# Recognition of a SUI1 domain by a nanobody

The starting design is a 126-residue nanobody that sits with all three complementarity-determining regions (CDRs) against its target, a SUI1 domain-containing protein from Amniota.

Target sequence: MSAIQNLHSFDPFADASKGDELLPGGAEDYIHIRIQQRNGRKTLTTVQGIADDYDKKKLVKAFKKKFACNGTVIEHPEYGEVIQLQGDQRKNICQFLIEIGLAKDDQLKVHGF

Starting nanobody: EVQLVESGGGLVQPGGSLRLSCAASGFTSNFYTNYWVRQAPGKGLEWVATIGVAPSYIYYVDSVKGRFTISRDNAKKSLYLQMNSLRAEDTAVYYCARLEYDLDGDSDPLSAKYYRGQGTLVTVSS

A model of the two together, with the target as the first chain:
């Protein structure tokens, strides 16, 4: 049973073949990960653009458990459900999404580096 | 009760095509990754293709690149493998498999449960 899991031991930041079909769309086809920092305020990380057919409340519950942080789903009038997490979770979110196969590295737009 | 049922196998000449299907039932609409794996007579299991939680997350073993296409239809709860330009070495029992993540369960969100169907036989012969 473990032969398939060896596929998942690859470094998620190592180059993967891009010979297959790549379908980047407009901004709504990317997952945008942003940080909000203010003097005297806690850092927040937002995740925008995860498709509506994925249950973001379950994702937030998993993020809170794995990253030991607070988080919630907020409604945005234009972008729909947006995930908000306490702290700078940009790297943690990218690694999580890539590992479960919800996003490839080239589908993530990380802002504020 | 959860089930994965493969269909579409059969006898085909070299250079021919087959489309395999895998119907999933009993699964909740949670986060999962699908695979096709195969076992040639007298050999171990070989990974063939992956389609991730997102359908754009797709990988193939080198020996099938350009000939096989994995796809998924979430509305029909079905996984597909289009196999073109078939060769004798593609002869195998093909299994659909699934890793399902339990994101709101008690365990590590990155652990997953593995499921595999009973397989469908593909024979490529003159």
């Amino acid at each position: 049973m473990s032969a398939i899991q060896n596929l998942h031991s690859f470094d998620p930041f190592a180059d993967a073949s891009k010979g297959d079909e790549l379908l980047p769309g407009g901004a709504e086809d990317y997952i945008h990960i942003r940080i909000q920092q203010r003097n005297g305020r806690k850092t927040l990380t937002t995740v925008q653009g995860i498709a509506d057919d994925y249950d973001k409340k379950k994702l937030v519950k998993a993020f809170k458990k794995k990253f030991a942080c607070n988080g919630t789903v907020i409604e945005h009038p234009e972008y729909g459900e947006v995930i908000q997490l306490q702290g700078d979770q940009r790297k943690n979110i990218c690694q999580f999404l890539i590992e479960i196969g919800l996003a490839k590295d080239d589908q993530l737009k990380v802002h504020g580096f | 009760e959860v089930q994965l049922v493969e269909s579409g196998g059969g006898l085909v000449q070299p250079g021919g095509s087959l489309r395999l299907s895998c119907a999933a039932s009993g699964f909740t609409s949670n986060f999962y990754t699908n695979y096709w794996v195969r076992q040639a007579p007298g050999k171990g299991l070989e990974w063939v293709a992956t389609i991730g939680v997102a359908p754009s997350y797709i990988y193939y073993v080198d020996s099938v690149k350009g000939r096989f296409t994995i796809s998924r239809d979430n509305a029909k709860k079905s996984l597909y493998l289009q196999m073109n330009s078939l060769r004798a070495e593609d002869t195998a029992v093909y299994y659909c498999a699934r890793l399902e993540y339990d994101l709101d369960g008690d365990s590590d969100p990155l652990s997953a449960k593995y499921y595999r169907g009973q397989g469908t036989l593909v024979t490529v012969s003159s």

Residues are numbered sequentially along each chain, not by an antibody scheme. CDR3 lies across the target helices bearing Lys58 to Lys66 and Phe96 to Ile100. CDR2 follows the target loop from Gly101 to Lys104, while CDR1 reaches the target's Tyr54, Leu59 and Ile100. All structures here are models, so every effect on binding is a prediction rather than a measurement.

## The CDR2 edge and the CDR3 face

The first trial makes the substitution p.Tyr57Asn in CDR2. The binder's tyrosine hydrogen-bonds to the backbone of target Ile98 and rests against Gly101, Ala103 and Lys104. Predicted binding is essentially unchanged, and the starting design stays. Asparagine still touches target Gly101 and Lys104 and bonds to the Gly101 backbone, while binder Phe31 gains contact with target Lys58. The new interactions may offset the loss of the ring.

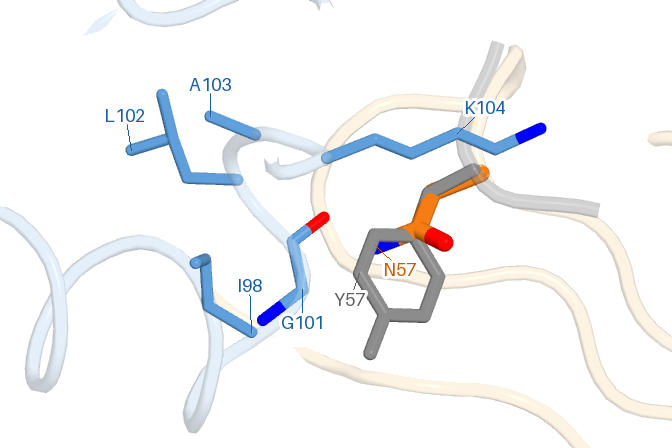
The p.Tyr57Asn site, with the old side chain gray, the new one orange, and target Ile98 and Gly101 to Lys104 blue. Each close-up shows one of several predicted models, with close polar atoms joined by dashes; the text goes by what most predictions agree on, which may be fewer bonds.

In CDR3, p.Pro109Tyr replaces a proline nestled against target Ala62, Lys65 and Phe96. The substitution is predicted to weaken binding. The variant has no dependable pose, but a plausible explanation is that tyrosine is too bulky for this spot and lacks proline's restraint on the loop.

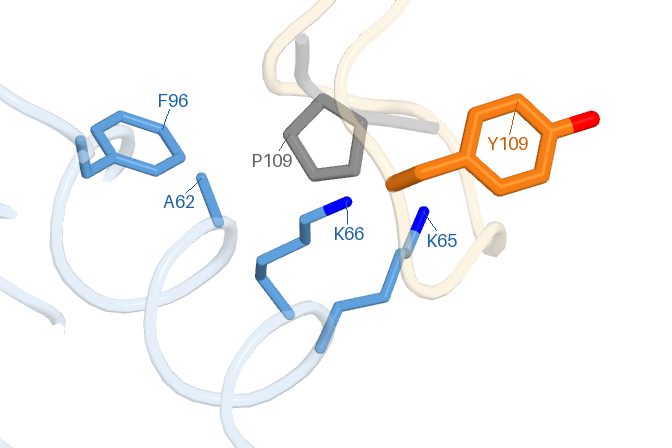
The p.Pro109Tyr variant laid onto the earlier pose, beside target Ala62, Lys65, Lys66 and Phe96.

The next trial, p.Tyr101Val, exchanges a CDR3 ring that leans on target Ile100 for a short, branched side chain. Predicted affinity decreases sharply. The binder can no longer be placed with confidence; valine presumably lacks the reach or the chemistry that tyrosine supplies here.

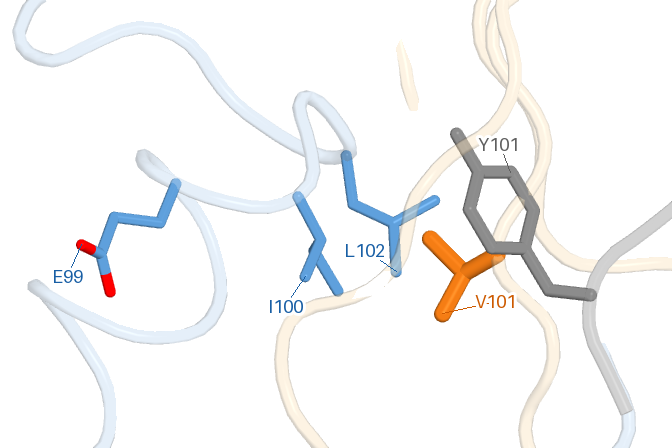
The p.Tyr101Val site with target Glu99, Ile100 and Leu102.

Binder Asp108 forms a salt bridge with target Lys66, and p.Asp108Asn removes its charge while nearly preserving its shape. This is predicted to impair binding. Although the new contacts are uncertain, the similarity of the two side chains points to the lost charge as the cause.

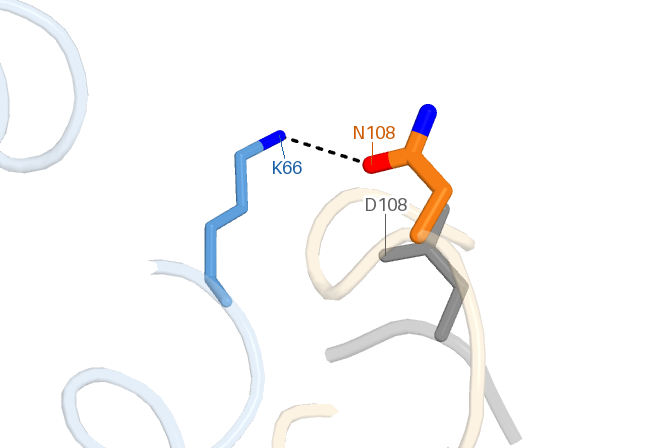
The p.Asp108Asn site with target Lys66.

## Aromatic and nonpolar contacts across the loops

In CDR1, p.Phe31Tyr adds a hydroxyl to a ring that lies against target Tyr54, Asp55, Leu59 and Leu102. Predicted affinity stays about level, so phenylalanine remains. In a shifted pose, tyrosine touches target Tyr54 and hydrogen-bonds to the Asp55 backbone. That polar gain may balance the lost leucine contacts.

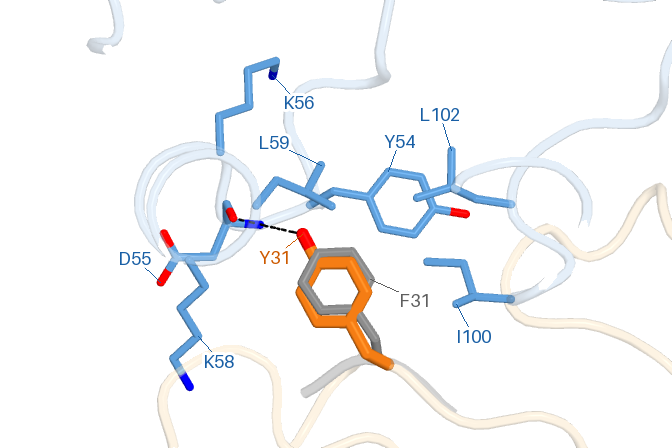
The p.Phe31Tyr site among target residues including Tyr54, Asp55, Leu59 and Leu102.

The substitution p.Tyr59Leu alters a CDR2 residue that touches target Ala16. It makes little difference to predicted binding and is not kept. Leucine finds no consistent partner on the target, which suggests that the Ala16 contact contributes little.

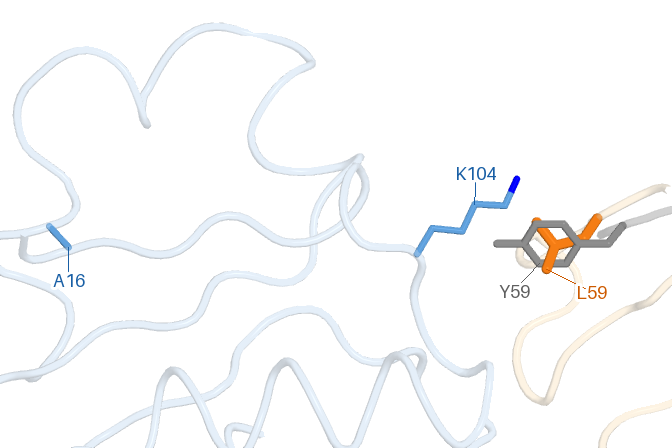
The p.Tyr59Leu site with target Ala16 and Lys104.

At the same position, p.Tyr59Asn puts a small amide in place of the ring beside target Ala16. Predicted binding is weaker, and the pose is unresolved. Target contacts do not explain this, since leucine also loses Ala16. A larger, more hydrophobic side chain may help to support the nanobody's own surface.

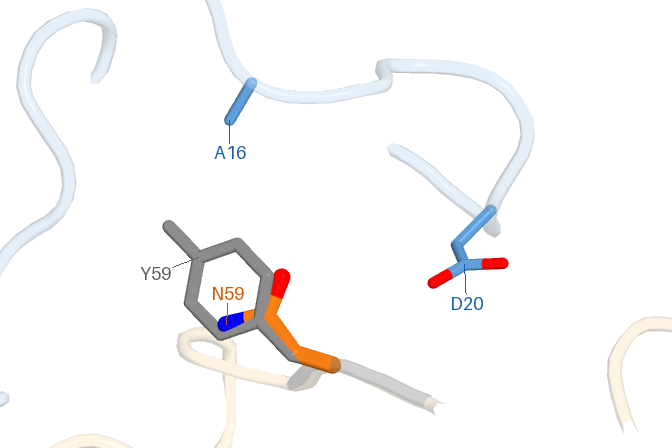
The p.Tyr59Asn variant laid onto the earlier pose, with target Ala16 and Asp20.

Back in CDR3, p.Leu110Phe enlarges a residue that fits against target Lys66, Phe96 and Glu99. The change is predicted to diminish binding. No reliable arrangement emerges, but because both residues are hydrophobic, shape is the likely problem: a flat, rigid ring may not fit where leucine does.

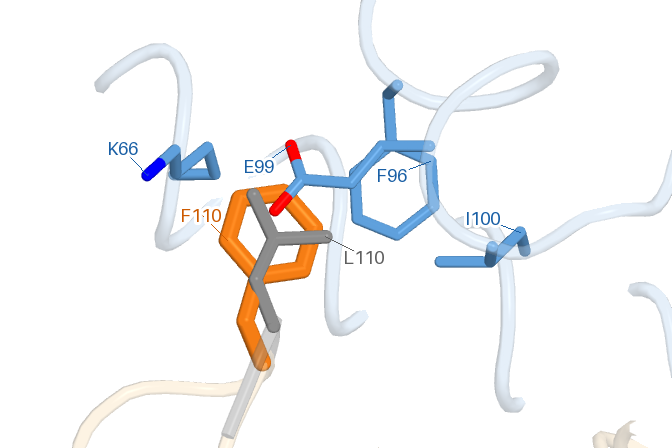
The p.Leu110Phe site with target Lys66, Phe96, Glu99 and Ile100.

With p.Tyr57Leu, an aliphatic side chain replaces the tyrosine that bonds to the target's Ile98 backbone and lines the adjoining loop. Predicted binding holds steady, and tyrosine is retained. Leucine lies along target Gly101 to Lys104, although the Ile98 bond disappears, as does a backbone hydrogen bond from binder Ser56 to target Lys104. Nonpolar contact with the loop apparently compensates.

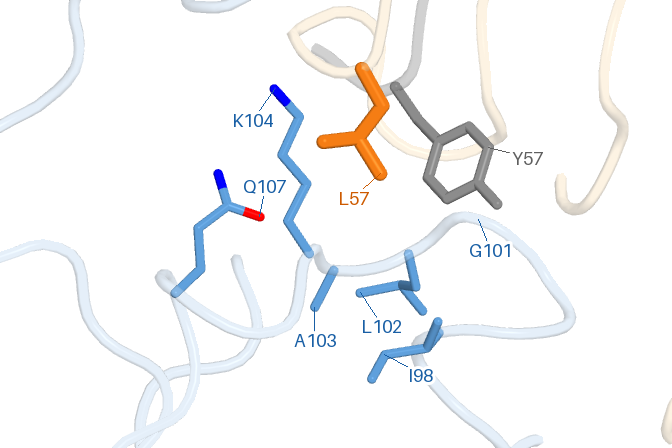
The p.Tyr57Leu site with target Ile98, Gly101 to Lys104, and Gln107.

The following trial, p.Tyr59Ile, swaps the ring touching target Ala16 for a β-branched hydrocarbon. There is no appreciable change in predicted affinity, and the design stays as it is. Isoleucine makes no lasting target contact. The pose moves, with binder Val53 losing its packing against target Gly101 and binder Leu103 leaving target Lys58. As with leucine, hydrophobic bulk seems sufficient at position 59.

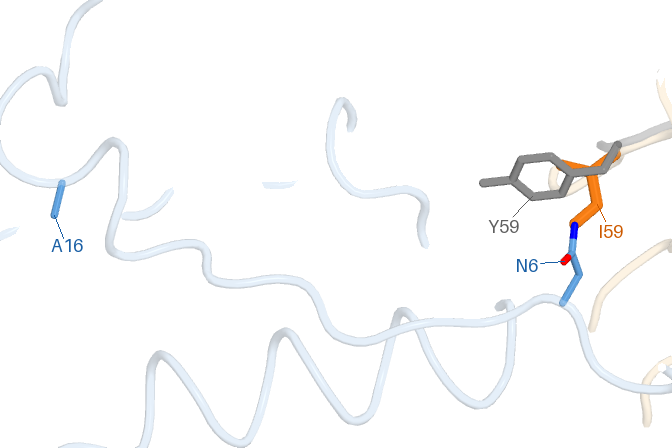
The p.Tyr59Ile site with target Asn6 and Ala16.

The substitution p.Phe31Lys brings a flexible, positive side chain to the place where phenylalanine meets target Tyr54, Asp55, Leu59 and Leu102. It is predicted to weaken binding greatly, and the model settles on no trustworthy pose. Despite the nearby aspartate, this patch is largely nonpolar, so trading a ring for a partly buried charge is probably costly.

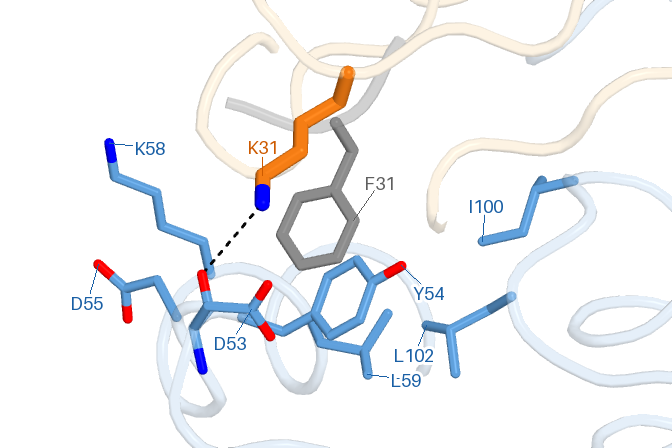
The p.Phe31Lys site among target residues including Tyr54, Asp55, Lys58, Leu59 and Leu102.

Next, p.Pro109Phe sets a purely nonpolar aromatic ring where proline contacts target Ala62, Lys65 and Phe96. Predicted affinity decreases, and the binder's placement is uncertain. Tyrosine and phenylalanine fare alike, which implicates bulk or lost backbone rigidity more than the hydroxyl. The starting sequence is still the best design so far.

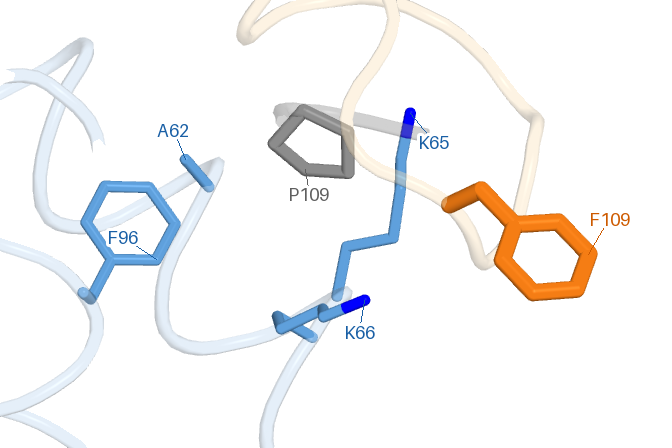
The p.Pro109Phe variant laid onto the earlier pose, beside target Ala62, Lys65, Lys66 and Phe96.

## The target's helix ends at Ile100 and Lys66

In CDR1, p.Thr33Ile replaces a threonine that hydrogen-bonds to the backbone of target Ile100. The substitution is predicted to boost binding substantially, and this variant becomes the best design so far. Isoleucine presses against target Ile100 and Gly101. As the pose shifts, binder Tyr101 gains a hydrogen bond to the target's Glu99 backbone, and binder Phe31 leaves target Tyr54. Added nonpolar contact and the reseating of the binder probably outweigh the bond given up.

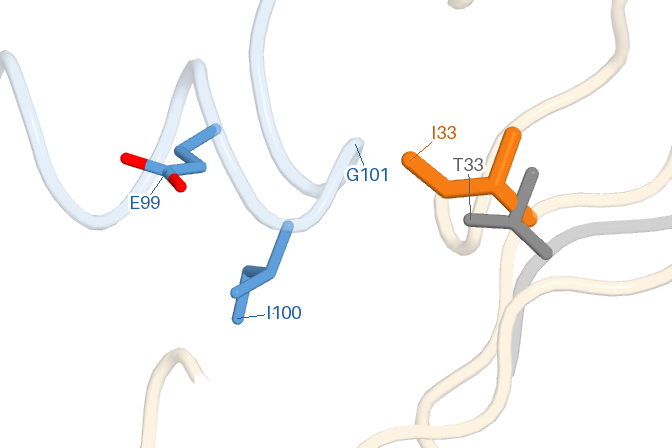
The p.Thr33Ile site with target Glu99, Ile100 and Gly101.

With Ile33 in place, p.Asp108Thr puts a neutral residue at the binder's salt bridge to target Lys66. Predicted binding is much weaker. Threonine only grazes Lys66, and the pose changes. Binder Asp106 and Ser107 lose backbone hydrogen bonds to target Lys65, which instead forms a salt bridge with Asp106 and bonds to the backbone of binder Asp104; the latter loses its packing against target Lys58. Together with the asparagine result, this suggests that a neighboring salt bridge cannot stand in for the charge at position 108.

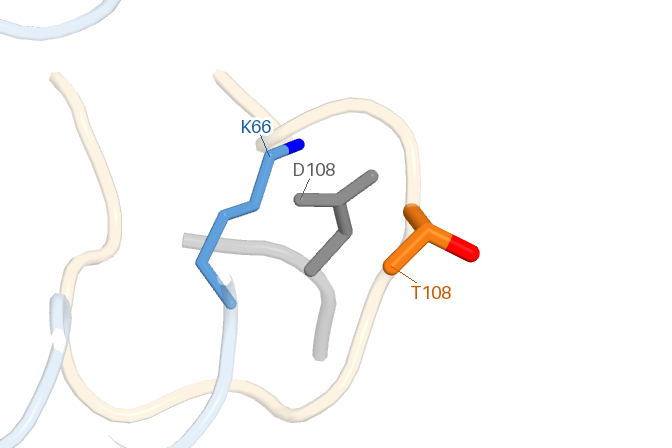
The p.Asp108Thr site with target Lys66, the old binder laid onto the new pose.

The substitution p.Tyr101Phe removes only the hydroxyl from a binder residue that now bonds to the target's Glu99 backbone and rests on Ile100. It is predicted to impair binding severely. The ring still meets Ile100, but the hydrogen bond is gone and the pose shifts. Valine also lacks this hydroxyl, so both results fit a need for a polar tip held at tyrosine's length.

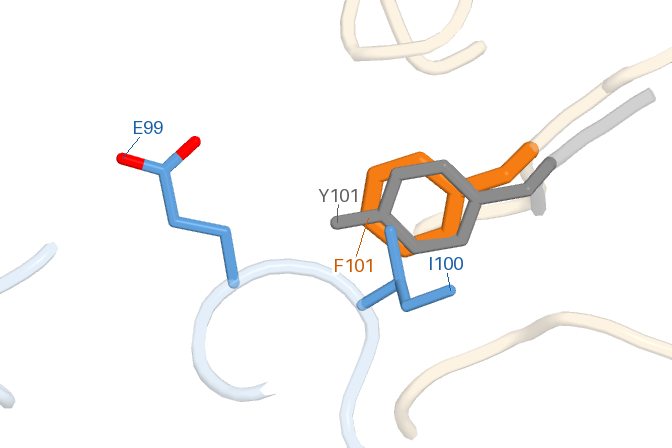
The p.Tyr101Phe site with target Glu99 and Ile100, the old binder laid onto the new pose.

In CDR2, p.Val53Thr exchanges a methyl group for a hydroxyl. The valine touches target Tyr54 and Gly101, and its backbone hydrogen-bonds to both. Predicted affinity increases, and Thr53 joins Ile33 in the best design so far. Threonine keeps those backbone bonds, contacts target Tyr54 and Leu102, and adds a hydrogen bond to the Ile100 backbone, while binder Phe31 parts from Leu102. The likely gain is that the target backbone once engaged by binder Thr33 has a polar partner again, with little change in side-chain shape.

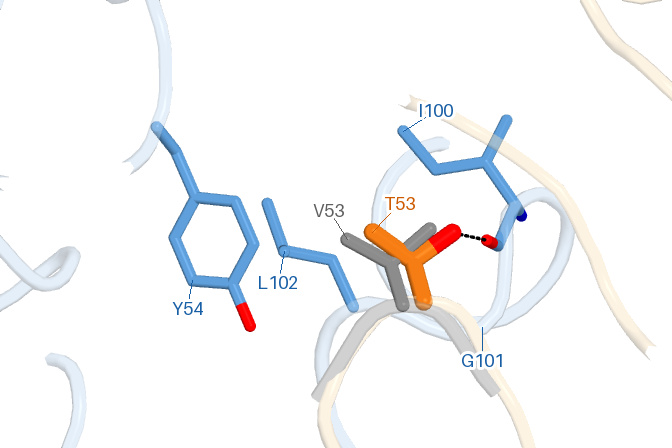
The p.Val53Thr site with target Tyr54, Ile100, Gly101 and Leu102.

## The CDR1 and CDR2 flanks

Binder Phe31 now lies against target Lys58, Leu59 and Ile100, and p.Phe31Val shortens it. The substitution is predicted to diminish binding. Valine reaches only Ile100. Binder Leu103 also gains contact with that residue, but binder Ile58 loses its backbone bond to target Lys104, and binder Asp108 and Pro109 lose packing against target Lys66. Given that tyrosine is tolerated here and lysine is not, the site appears to need a broad ring, beyond hydrophobicity alone.

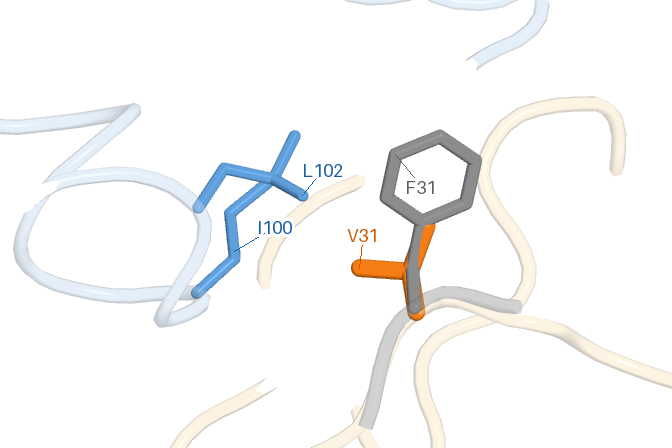
The p.Phe31Val site with target Ile100 and Leu102, the old binder laid onto the new pose.

The substitution p.Tyr57Val trims the CDR2 side chain that bonds to the target's Ile98 backbone and covers Gly101, Ala103 and Lys104. Predicted binding is about the same, so tyrosine stays. Valine keeps the loop contacts without the hydrogen bond, and binder Asp108 loses packing against target Lys66. As with asparagine and leucine, neither the ring nor its bond seems essential.

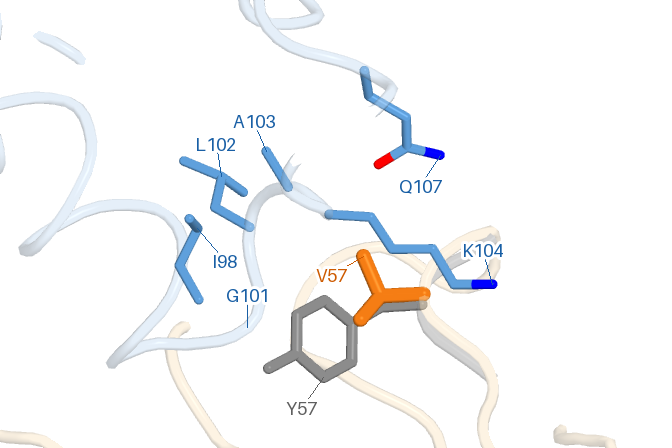
The p.Tyr57Val site with target Ile98, Gly101 to Lys104, and Gln107.

## The interface as a whole

The best design overall carries p.Thr33Ile and p.Val53Thr. Its predicted binding is much stronger than that of the starting design, although confidence in the modeled interface is only moderate.

Final nanobody: EVQLVESGGGLVQPGGSLRLSCAASGFTSNFYINYWVRQAPGKGLEWVATIGTAPSYIYYVDSVKGRFTISRDNAKKSLYLQMNSLRAEDTAVYYCARLEYDLDGDSDPLSAKYYRGQGTLVTVSS

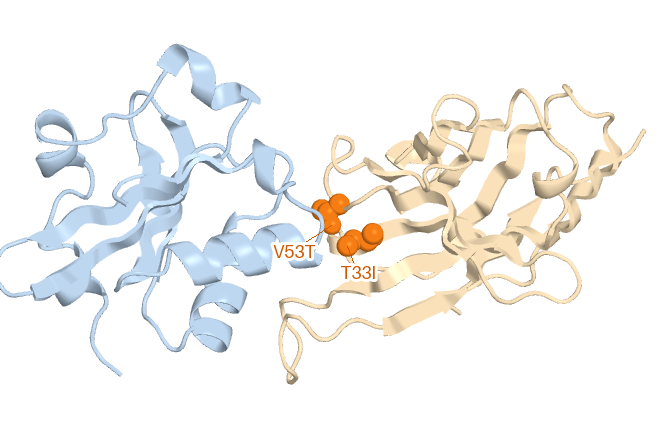
The final complex, with the target pale blue, the binder pale orange, and the changed side chains Ile33 and Thr53 as orange spheres.

The predictions favor a binder that covers the nonpolar surface around target Ile100 while hydrogen-bonding to the exposed backbone from Glu99 to Gly101. On the binder, isoleucine at 33 supplies nonpolar contact, threonine at 53 and tyrosine at 101 supply hydroxyls, and an aromatic ring at 31 covers the adjacent patch. Against the target's lysine-rich helix and nearby Phe96, the models prefer a negative charge at binder position 108, a compact proline at 109 and leucine at 110.

The binder's CDR2 edge is more forgiving: position 57 accepts polar and aliphatic replacements, and position 59 accepts sizeable hydrophobic ones. The predictions argue against lysine or a small side chain at 31, asparagine at 59, loss of the hydroxyl at 101, a neutral residue at 108, and aromatic bulk at 109 or 110.